Target, a Sigma-54-dependent Fis family transcriptional regulator from a Pseudomonadota bacterium: MDTKRILIVDDEANMCSIMQDILADEGYEVMVAENGSEALQIVREITPDLIITDINMPCMGGLELLREVKSLHPDIQFIIMTGFGELETYLKAMHDGAFDYITKPLNIEMLKIMVAKVLGQNRYFASGIFQRN

Starting antibody Fv, numbered sequentially along each chain: VH: QVQLQESGAEVMKPGASVKISCKATGYTDLFRPVEWVKQRPGHGLEWIGEIRLKFGKAYYNEKFKGKATFTADTSSNTAYMQLSSLTSEDSAVYYCARMLLKREYWGQGTTLTVSS VL: DIELTQSPATLSVTPGDSVSLSCRASQSSQFGAHWYQQKSHESPRLLIKYTFMSMSGIPSRFSGSGSGTDFTLSINSVETEDFGMYFCQQEYNNTATFGGGTKLEIK

In silico complex, binder last:
């Protein structure tokens, strides 16, 4: 009964579909929002374990979403998706508490590995010396 | 058992409108898109568009903008496609489709005949 | 708009032959290409998604390959149940487009 919930936030519907296909096949429950406002509505209804968000979205971008969600639910993990060469955006996201960063175009195997890492790390650190931040 | 059930065959006059339904049973996921596809007899497949039921977000093939309109009823897990201003070129089989766990499910097809 | 060109239009083969069906796109897409089968009087059936991803229940004799604008569906040792139409599809700009199809028929 410990199915992990992932919310995908990307204004490109085809990107949402490919991530749904991949992550559902890995056994996760997957929700989709196409902007930050929709994402916040979903978070209020169903608290996800992980949010994977694109940075550049209309209305509310991914960095604003990260800040809004972390203020309400500090334990929700974030993975940021962004374009190649956006170092300043990456540094900002990590400062604001994102777990890590995935570049586009999407690498399917890296997506699977990173999602498993962020969600499995919570289980591995439950009783150890090393604490989860 | 997952099933997509479309509404039954329709015979319509030119200029009318028709609404085709696609109801999913055995499966509830409002975040998966419902896709709509057209096939005229003896022709290939044409993608009409898609809708995700949760927020009613729809995307259309440019050829079908103004022809097709998608709506959804989340409480009944049903997607709808309305075709307006029907002509003989709208005579076709219309399919809906949805993905679940590396399998794409298809409705049985709705045959639309537009004749005077 | 993406335009997909499938070749050949018709492919006549004997059961047991191995074949390749071609799909060429006018532009590349980060989502690759998808492959569908349609037998007479049936709904389409998704075989391969995102160029390489085999769908659940699809026989291993079907495989996809390609990159950029050139994509291939391979059928290793065609069986009598494989005859029918094959369509490629590509996604672009939140929409999708089917190719014109290749008919696989018995020689």
């Amino acid at each position: 009964m410990d199915t992990k919930r992932i919310l995908i936030v990307d204004d490109e519907a085809n990107m949402c579909s490919i991530m749904q296909d991949i992550l559902a096949d890995e056994g996760y429950e997957v929700m989709v929002a196409e902007n930050g406002s929709e994402a916040l509505q979903i978070v209020r209804e169903i608290t996800p374990d992980l949010i994977i968000t694109d940075i550049n979205m209309p209305c509310m971008g991914g960095l604003e979403l990260l800040r809004e969600v972390k203020s309400l639910h500090p334990d929700i993990q974030f993975i940021i998706m962004t374009g190649f060469g956006e170092l300043e955006t990456y540094l900002k996201a990590m400062h604001d508490g994102a777990f890590d960063y995935i570049t586009k175009p999407l690498n399917i195997e890296m997506l699977k590995i990173m999602v498993a890492k962020v969600l499995g790390q919570n289980r591995y650190f439950a009783s150890g010396i090393f604490q989860r931040n | 058992q997952v099933q997509l059930q479309e509404s039954g065959a329709e015979v319509m006059k030119p200029g009318a409108s028709v609404k085709i339904s696609c109801k999913a049973t055995g499966y509830t996921d409002l975040f998966r898109p419902v896709e709509w596809v057209k096939q005229r007899p003896g022709h290939g497949l044409e993608w009409i568009g898609e809708i995700r039921l949760k927020f009613g977000k729809a995307y259309y093939n440019e050829k079908f903008k103004g022809k097709a309109t998608f709506t959804a009823d989340t409480s009944s897990n049903t997607a709808y496609m309305q075709l307006s201003s029907l002509t003989s070129e709208d005579s076709a089989v219309y399919y809906c489709a949805r993905m679940l766990l590396k399998r794409e499910y298809w409705g049985q097809g709705t045959t639309l005949t537009v004749s005077s | 708009d993406i335009e997909l060109t499938q070749s050949p239009a018709t492919l006549s083969v004997t059961p047991g032959d191995s074949v390749s069906l071609s799909c060429r796109a006018s532009q590349s897409s980060q989502f690759g290409a998808h492959w569908y089968q349609q037998k007479s009087h049936e709904s389409p059936r998704l075989l391969i998604k995102y160029t390489f991803m085999s769908m659940s229940g699809i026989p291993s004799r079907f495989s996809g390959s390609g990159s950029g604008t050139d994509f291939t569906l391979s059928i290793n040792s065609v069986e009598t149940e494989d005859f029918g139409m094959y369509f490629c599809q590509q996604e672009y700009n939140n929409t999708a487009t089917f190719g014109g199809g290749t008919k696989l028929e018995i020689k």

All structures and outcomes below were predicted by a structural model and have not been verified experimentally.

## Mutant 1

Against the starting design, heavy R52F lost heavily on predicted affinity. In CDR-H2, R52 had formed a salt bridge with target E34 and hydrogen bonds to S17, Q20 and the A13 backbone. Phenylalanine can supply none of these, which may explain why the mutant had no reliable binding mode.

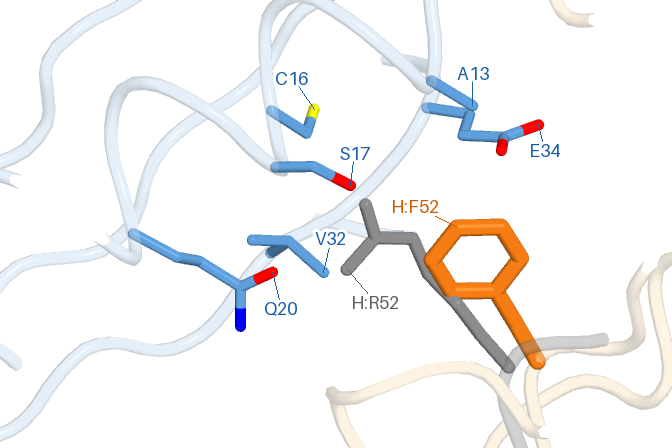
Heavy R52F near target A13, S17, Q20 and E34, with the old side chain gray, the new one orange and target residues blue. Dashes in these pictures mark polar contacts in a single prediction; the text goes by what most predictions agree on, which may be fewer bonds.

## Mutant 2

The computed effect of light T95S on binding was neutral, and the starting design remained the current lead. Both small hydroxyl side chains only grazed target N14 from CDR-L3.

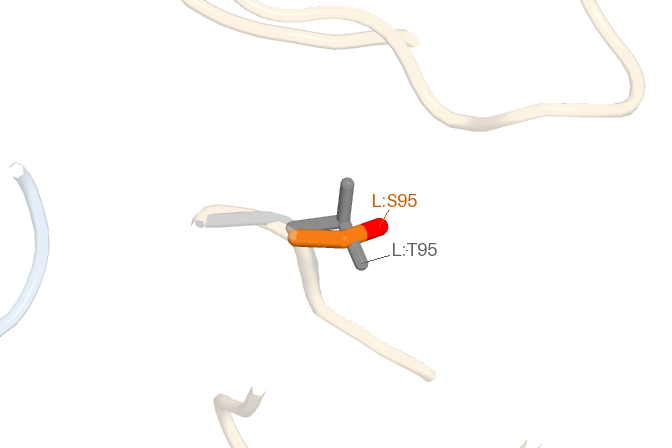
Light T95S, with no target residue close enough to draw.

## Mutant 3

Heavy F31L with light N94S amounted to a large predicted loss. Heavy F31 had rested against target M31, V32 and I42, while light N94 had hydrogen-bonded to the A13 backbone. The mutant could not be placed with confidence, and either smaller side chain could have been responsible.

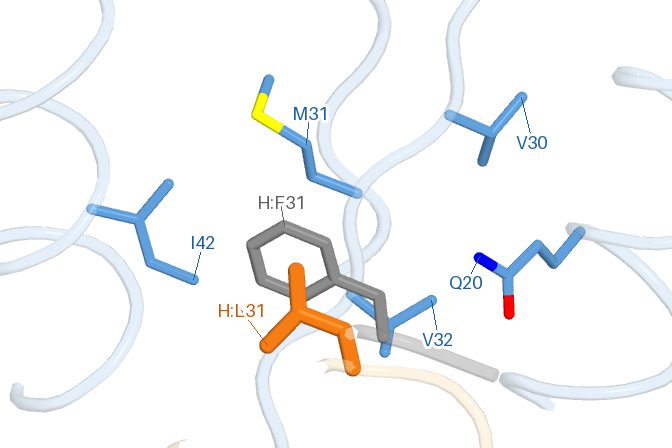
Heavy F31L beside target M31, V32 and I42.

## Mutant 4

The mutant carrying heavy M99R and light F31Y was predicted to bind more strongly and became the current lead. In CDR-H3, arginine turned a marginal contact with target D21 into a salt bridge. In CDR-L1, tyrosine kept the ring's packing on target N14, M15 and I18 and added a hydrogen bond to the M15 backbone. Together these apparently outweighed a lost salt bridge between heavy K102 and target D25.

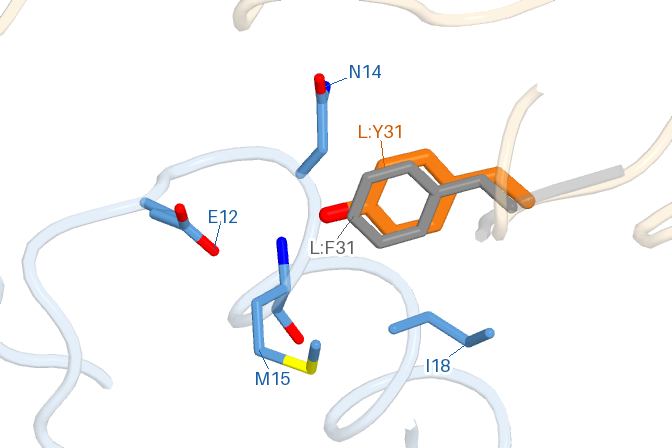
Light F31Y beside target N14, M15 and I18.

## Mutant 5

Against the current lead, heavy F55R with light K49H lost badly on modelled affinity and was not adopted. Heavy F55 had lain against target E38, Q41 and I42, and light framework residue K49 had paired with D21. No dependable complex emerged, possibly because the aromatic packing was gone or because histidine is largely uncharged.

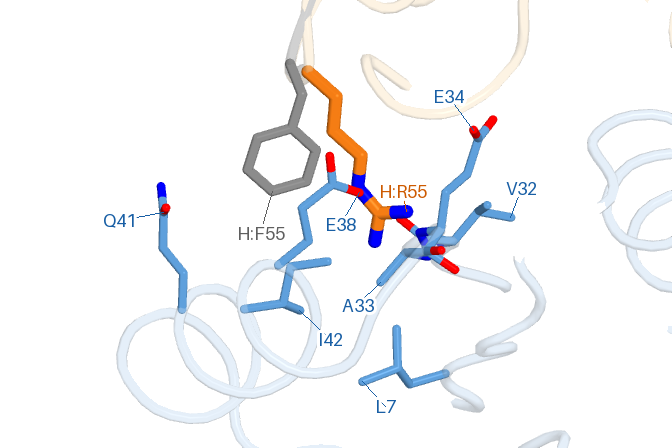
Heavy F55R near target E38, Q41 and I42, overlaid on the earlier design's pose.

## Mutant 6

The predicted effect of heavy L101G with light Y50F was neutral, leaving the lead unchanged. Heavy position 101 stayed peripheral. In CDR-L2, phenylalanine retained packing on target I18 and D21 but gave up the hydrogen bond to D21. Links from heavy K57 to target E34 and light Y31 to target M15 also disappeared, so the contacts did not explain the tie.

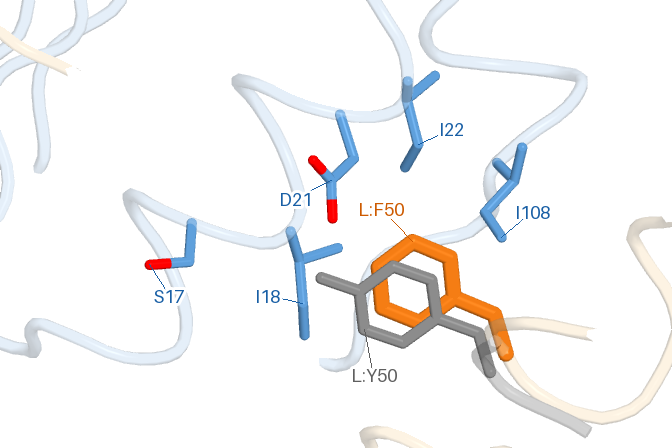
Light Y50F beside target I18 and D21.

## Mutant 7

Heavy F55L with light K49R represented a large loss in predicted binding, with no trustworthy placement on the target. Arginine preserved the charge that had paired light K49 with target D21. Suspicion therefore fell more on the missing heavy F55 ring, although the substitutions were not separated.

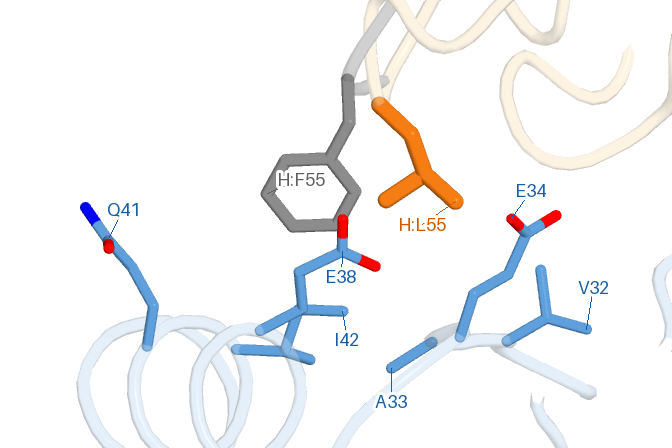
Heavy F55L beside target E38, Q41 and I42.

## Mutant 8

Light Y50F alone was expected to bind far less strongly, and its binding mode was uncertain. Removing the hydroxyl that bonded to target D21 was a plausible but incomplete explanation, since the same substitution had been tolerated alongside heavy L101G.

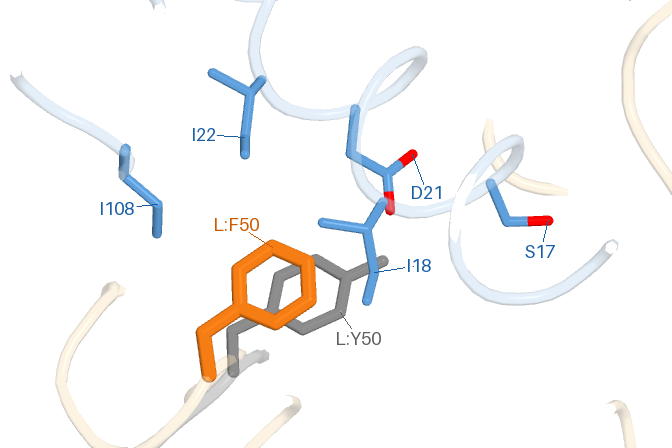
Light Y50F near target S17, I18 and D21.

## Mutant 9

Against the current lead, heavy F55I fell far behind on predicted affinity. Isoleucine packed against target V32 instead of E38, Q41 and I42, and heavy F31 also lost its contact with I42. A restored salt bridge from heavy K102 to target D25 did not compensate. This single substitution suggested that the site needed the reach and flat face of a ring, beyond hydrophobicity alone.

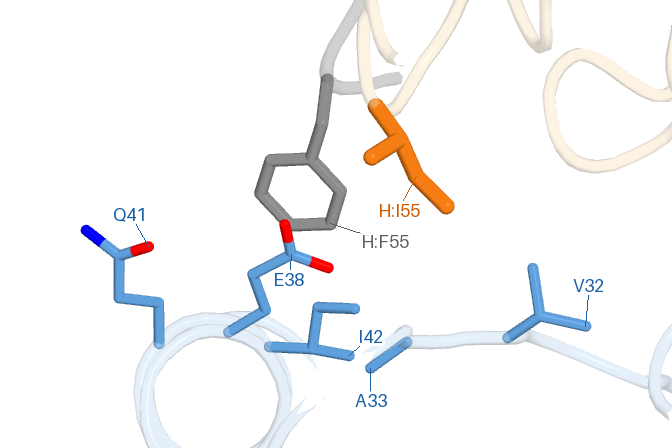
Heavy F55I near target V32, E38, Q41 and I42.

## Mutant 10

The modelled effect of heavy L101R was an improvement, and this mutant became the current lead. Leucine had only brushed target D25, whereas arginine reached from CDR-H3 to pack against A24 and G27. Its length probably extended the interface, and its charge may have suited the acidic surroundings.

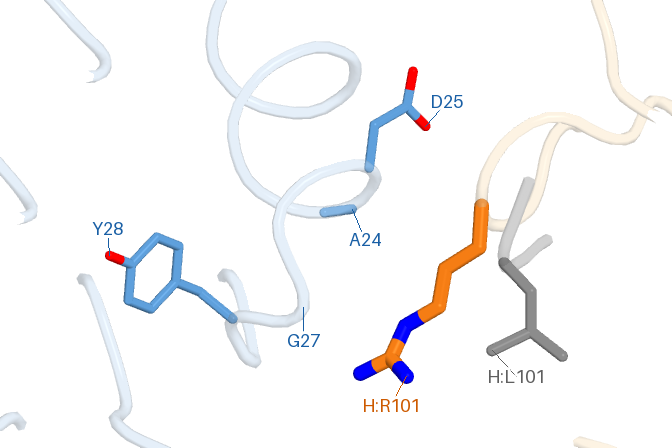
Heavy L101R beside target A24, D25 and G27.

## Mutant 11

Heavy D29I with heavy R99A was, by prediction, a major setback for binding. Position 29 made no stable target contact in either form, while alanine at 99 gave up the packing and salt bridge with target D21. That loss was the likelier cause, and renewed pairing of heavy K102 with target D25 did not offset it.

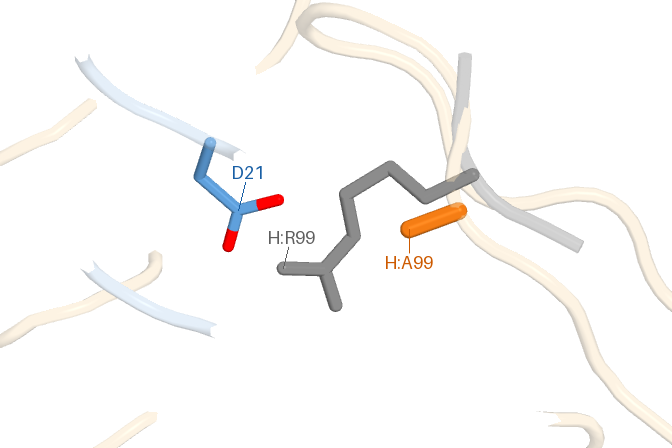
Heavy R99A beside target D21.

## Mutant 12

The mutant carrying light Y50V and light N93W was predicted to bind about as strongly as the current lead, which was retained. Valine still packed against target I18 and D21, without the hydrogen bond. W93 gained packing on target E12 and backbone hydrogen bonding to N14, while light N94 lost similar contacts. Light Y31 lost its bond to target M15 and heavy R101 gained one to A24. These and other shifts appeared to cancel.

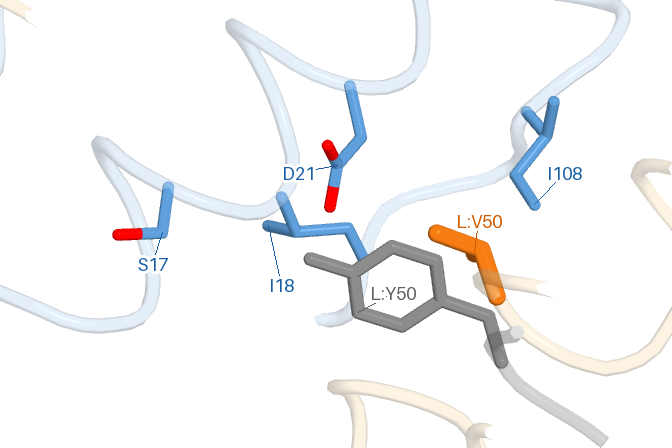
Light Y50V beside target I18 and D21.

## Mutant 13

Against the current lead, light Q30I with light K49N lost on computed affinity. Position 30 was marginal before and after. K49, by now paired with target D25, gave way to a neutral asparagine that scarcely reached D21, making the missing salt bridge the more plausible cause.

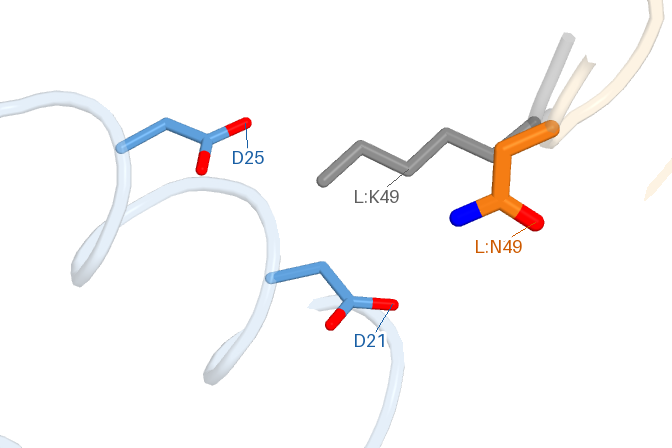
Light K49N near target D21 and D25.

## Mutant 14

The predicted effect of heavy Y59E with light M53L was neutral, and neither was kept. Glutamate replaced the tyrosine's packing and hydrogen bond at target E34 with a nearby like charge, while light position 53 remained peripheral. New contacts from light Q30 to target P105 and light T95 to target N14 may have compensated.

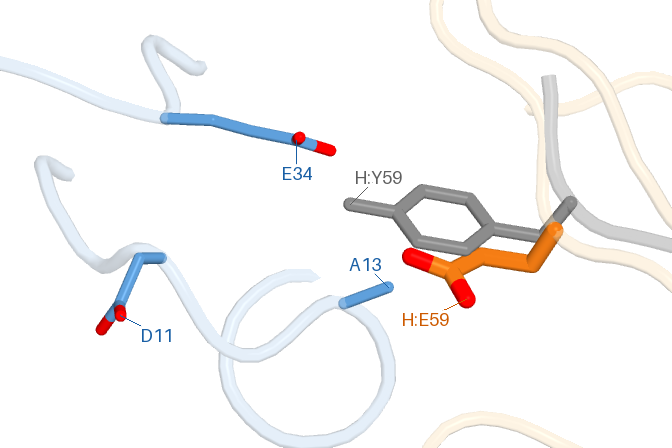
Heavy Y59E near target A13 and E34.

## Mutant 15

Heavy K57N with light E91L registered as a predicted gain and became the current lead. In CDR-H2, asparagine traded a salt bridge with target E34 for packing there and a hydrogen bond to E38. Heavy R101 also gained hydrogen bonds to the target backbone at A24 and G27. Light L91 made less contact with target N14, but removing a negative charge may have helped against this acidic surface. Neither substitution was tested alone.

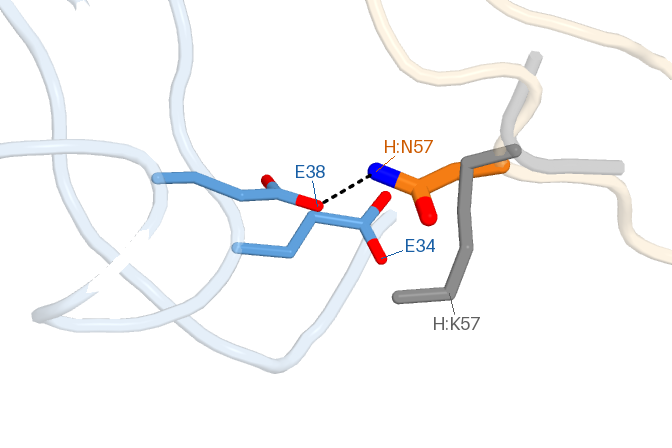
Heavy K57N beside target E34 and E38.

## Mutant 16

The mutant carrying heavy Y59V and light Y31W was expected to bind about as strongly as the current lead, and was not adopted. Valine abandoned target E34. Tryptophan gave up target N14 and the hydrogen bond to M15 but reached L106. Added packing from light Y50 and L91 onto target I22 and I18, respectively, may have balanced the losses.

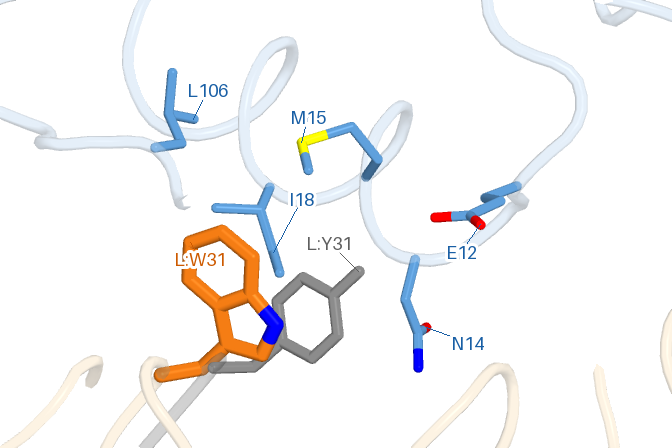
Light Y31W beside target M15, I18 and L106.

## Final design and target preferences

The best design was mutant 15, predicted to bind far better than the start through a confidently modelled interface. It carried heavy K57N, M99R and L101R with light F31Y and E91L.

Final sequences: VH: QVQLQESGAEVMKPGASVKISCKATGYTDLFRPVEWVKQRPGHGLEWIGEIRLKFGNAYYNEKFKGKATFTADTSSNTAYMQLSSLTSEDSAVYYCARRLRKREYWGQGTTLTVSS VL: DIELTQSPATLSVTPGDSVSLSCRASQSSQYGAHWYQQKSHESPRLLIKYTFMSMSGIPSRFSGSGSGTDFTLSINSVETEDFGMYFCQQLYNNTATFGGGTKLEIK

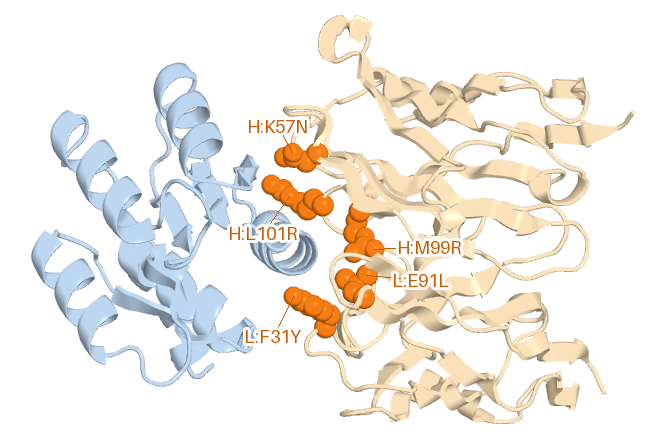
The final complex, with the target pale blue, the binder pale orange and side chains differing from the start as orange spheres.

The predictions favored positive charge facing target D21 and D25, supplied by heavy R32, heavy R99 and light K49. They also favored arginine at heavy 52, hydrogen-bonding to target S17 and Q20, and at heavy 101, reaching A24 and G27. Heavy K54 paired with target E45 but was never varied. A neutral amide suited heavy 57 near target E38, at least alongside leucine at light 91.

Aromatic packing was favored around target I42, from heavy F55 and probably heavy F31, and at M15 and I18, from light Y31. Tyrosine remained the safer choice at light 50 despite mixed results, and light N94 held target A13 and N14 through backbone contacts. Heavy 59 and light 53, 93 and 95 appeared more permissive, mostly on evidence from paired substitutions. The predictions argued against replacing the heavy F55 ring, putting phenylalanine at heavy 52, or removing the positive charge at heavy 99 or light 49.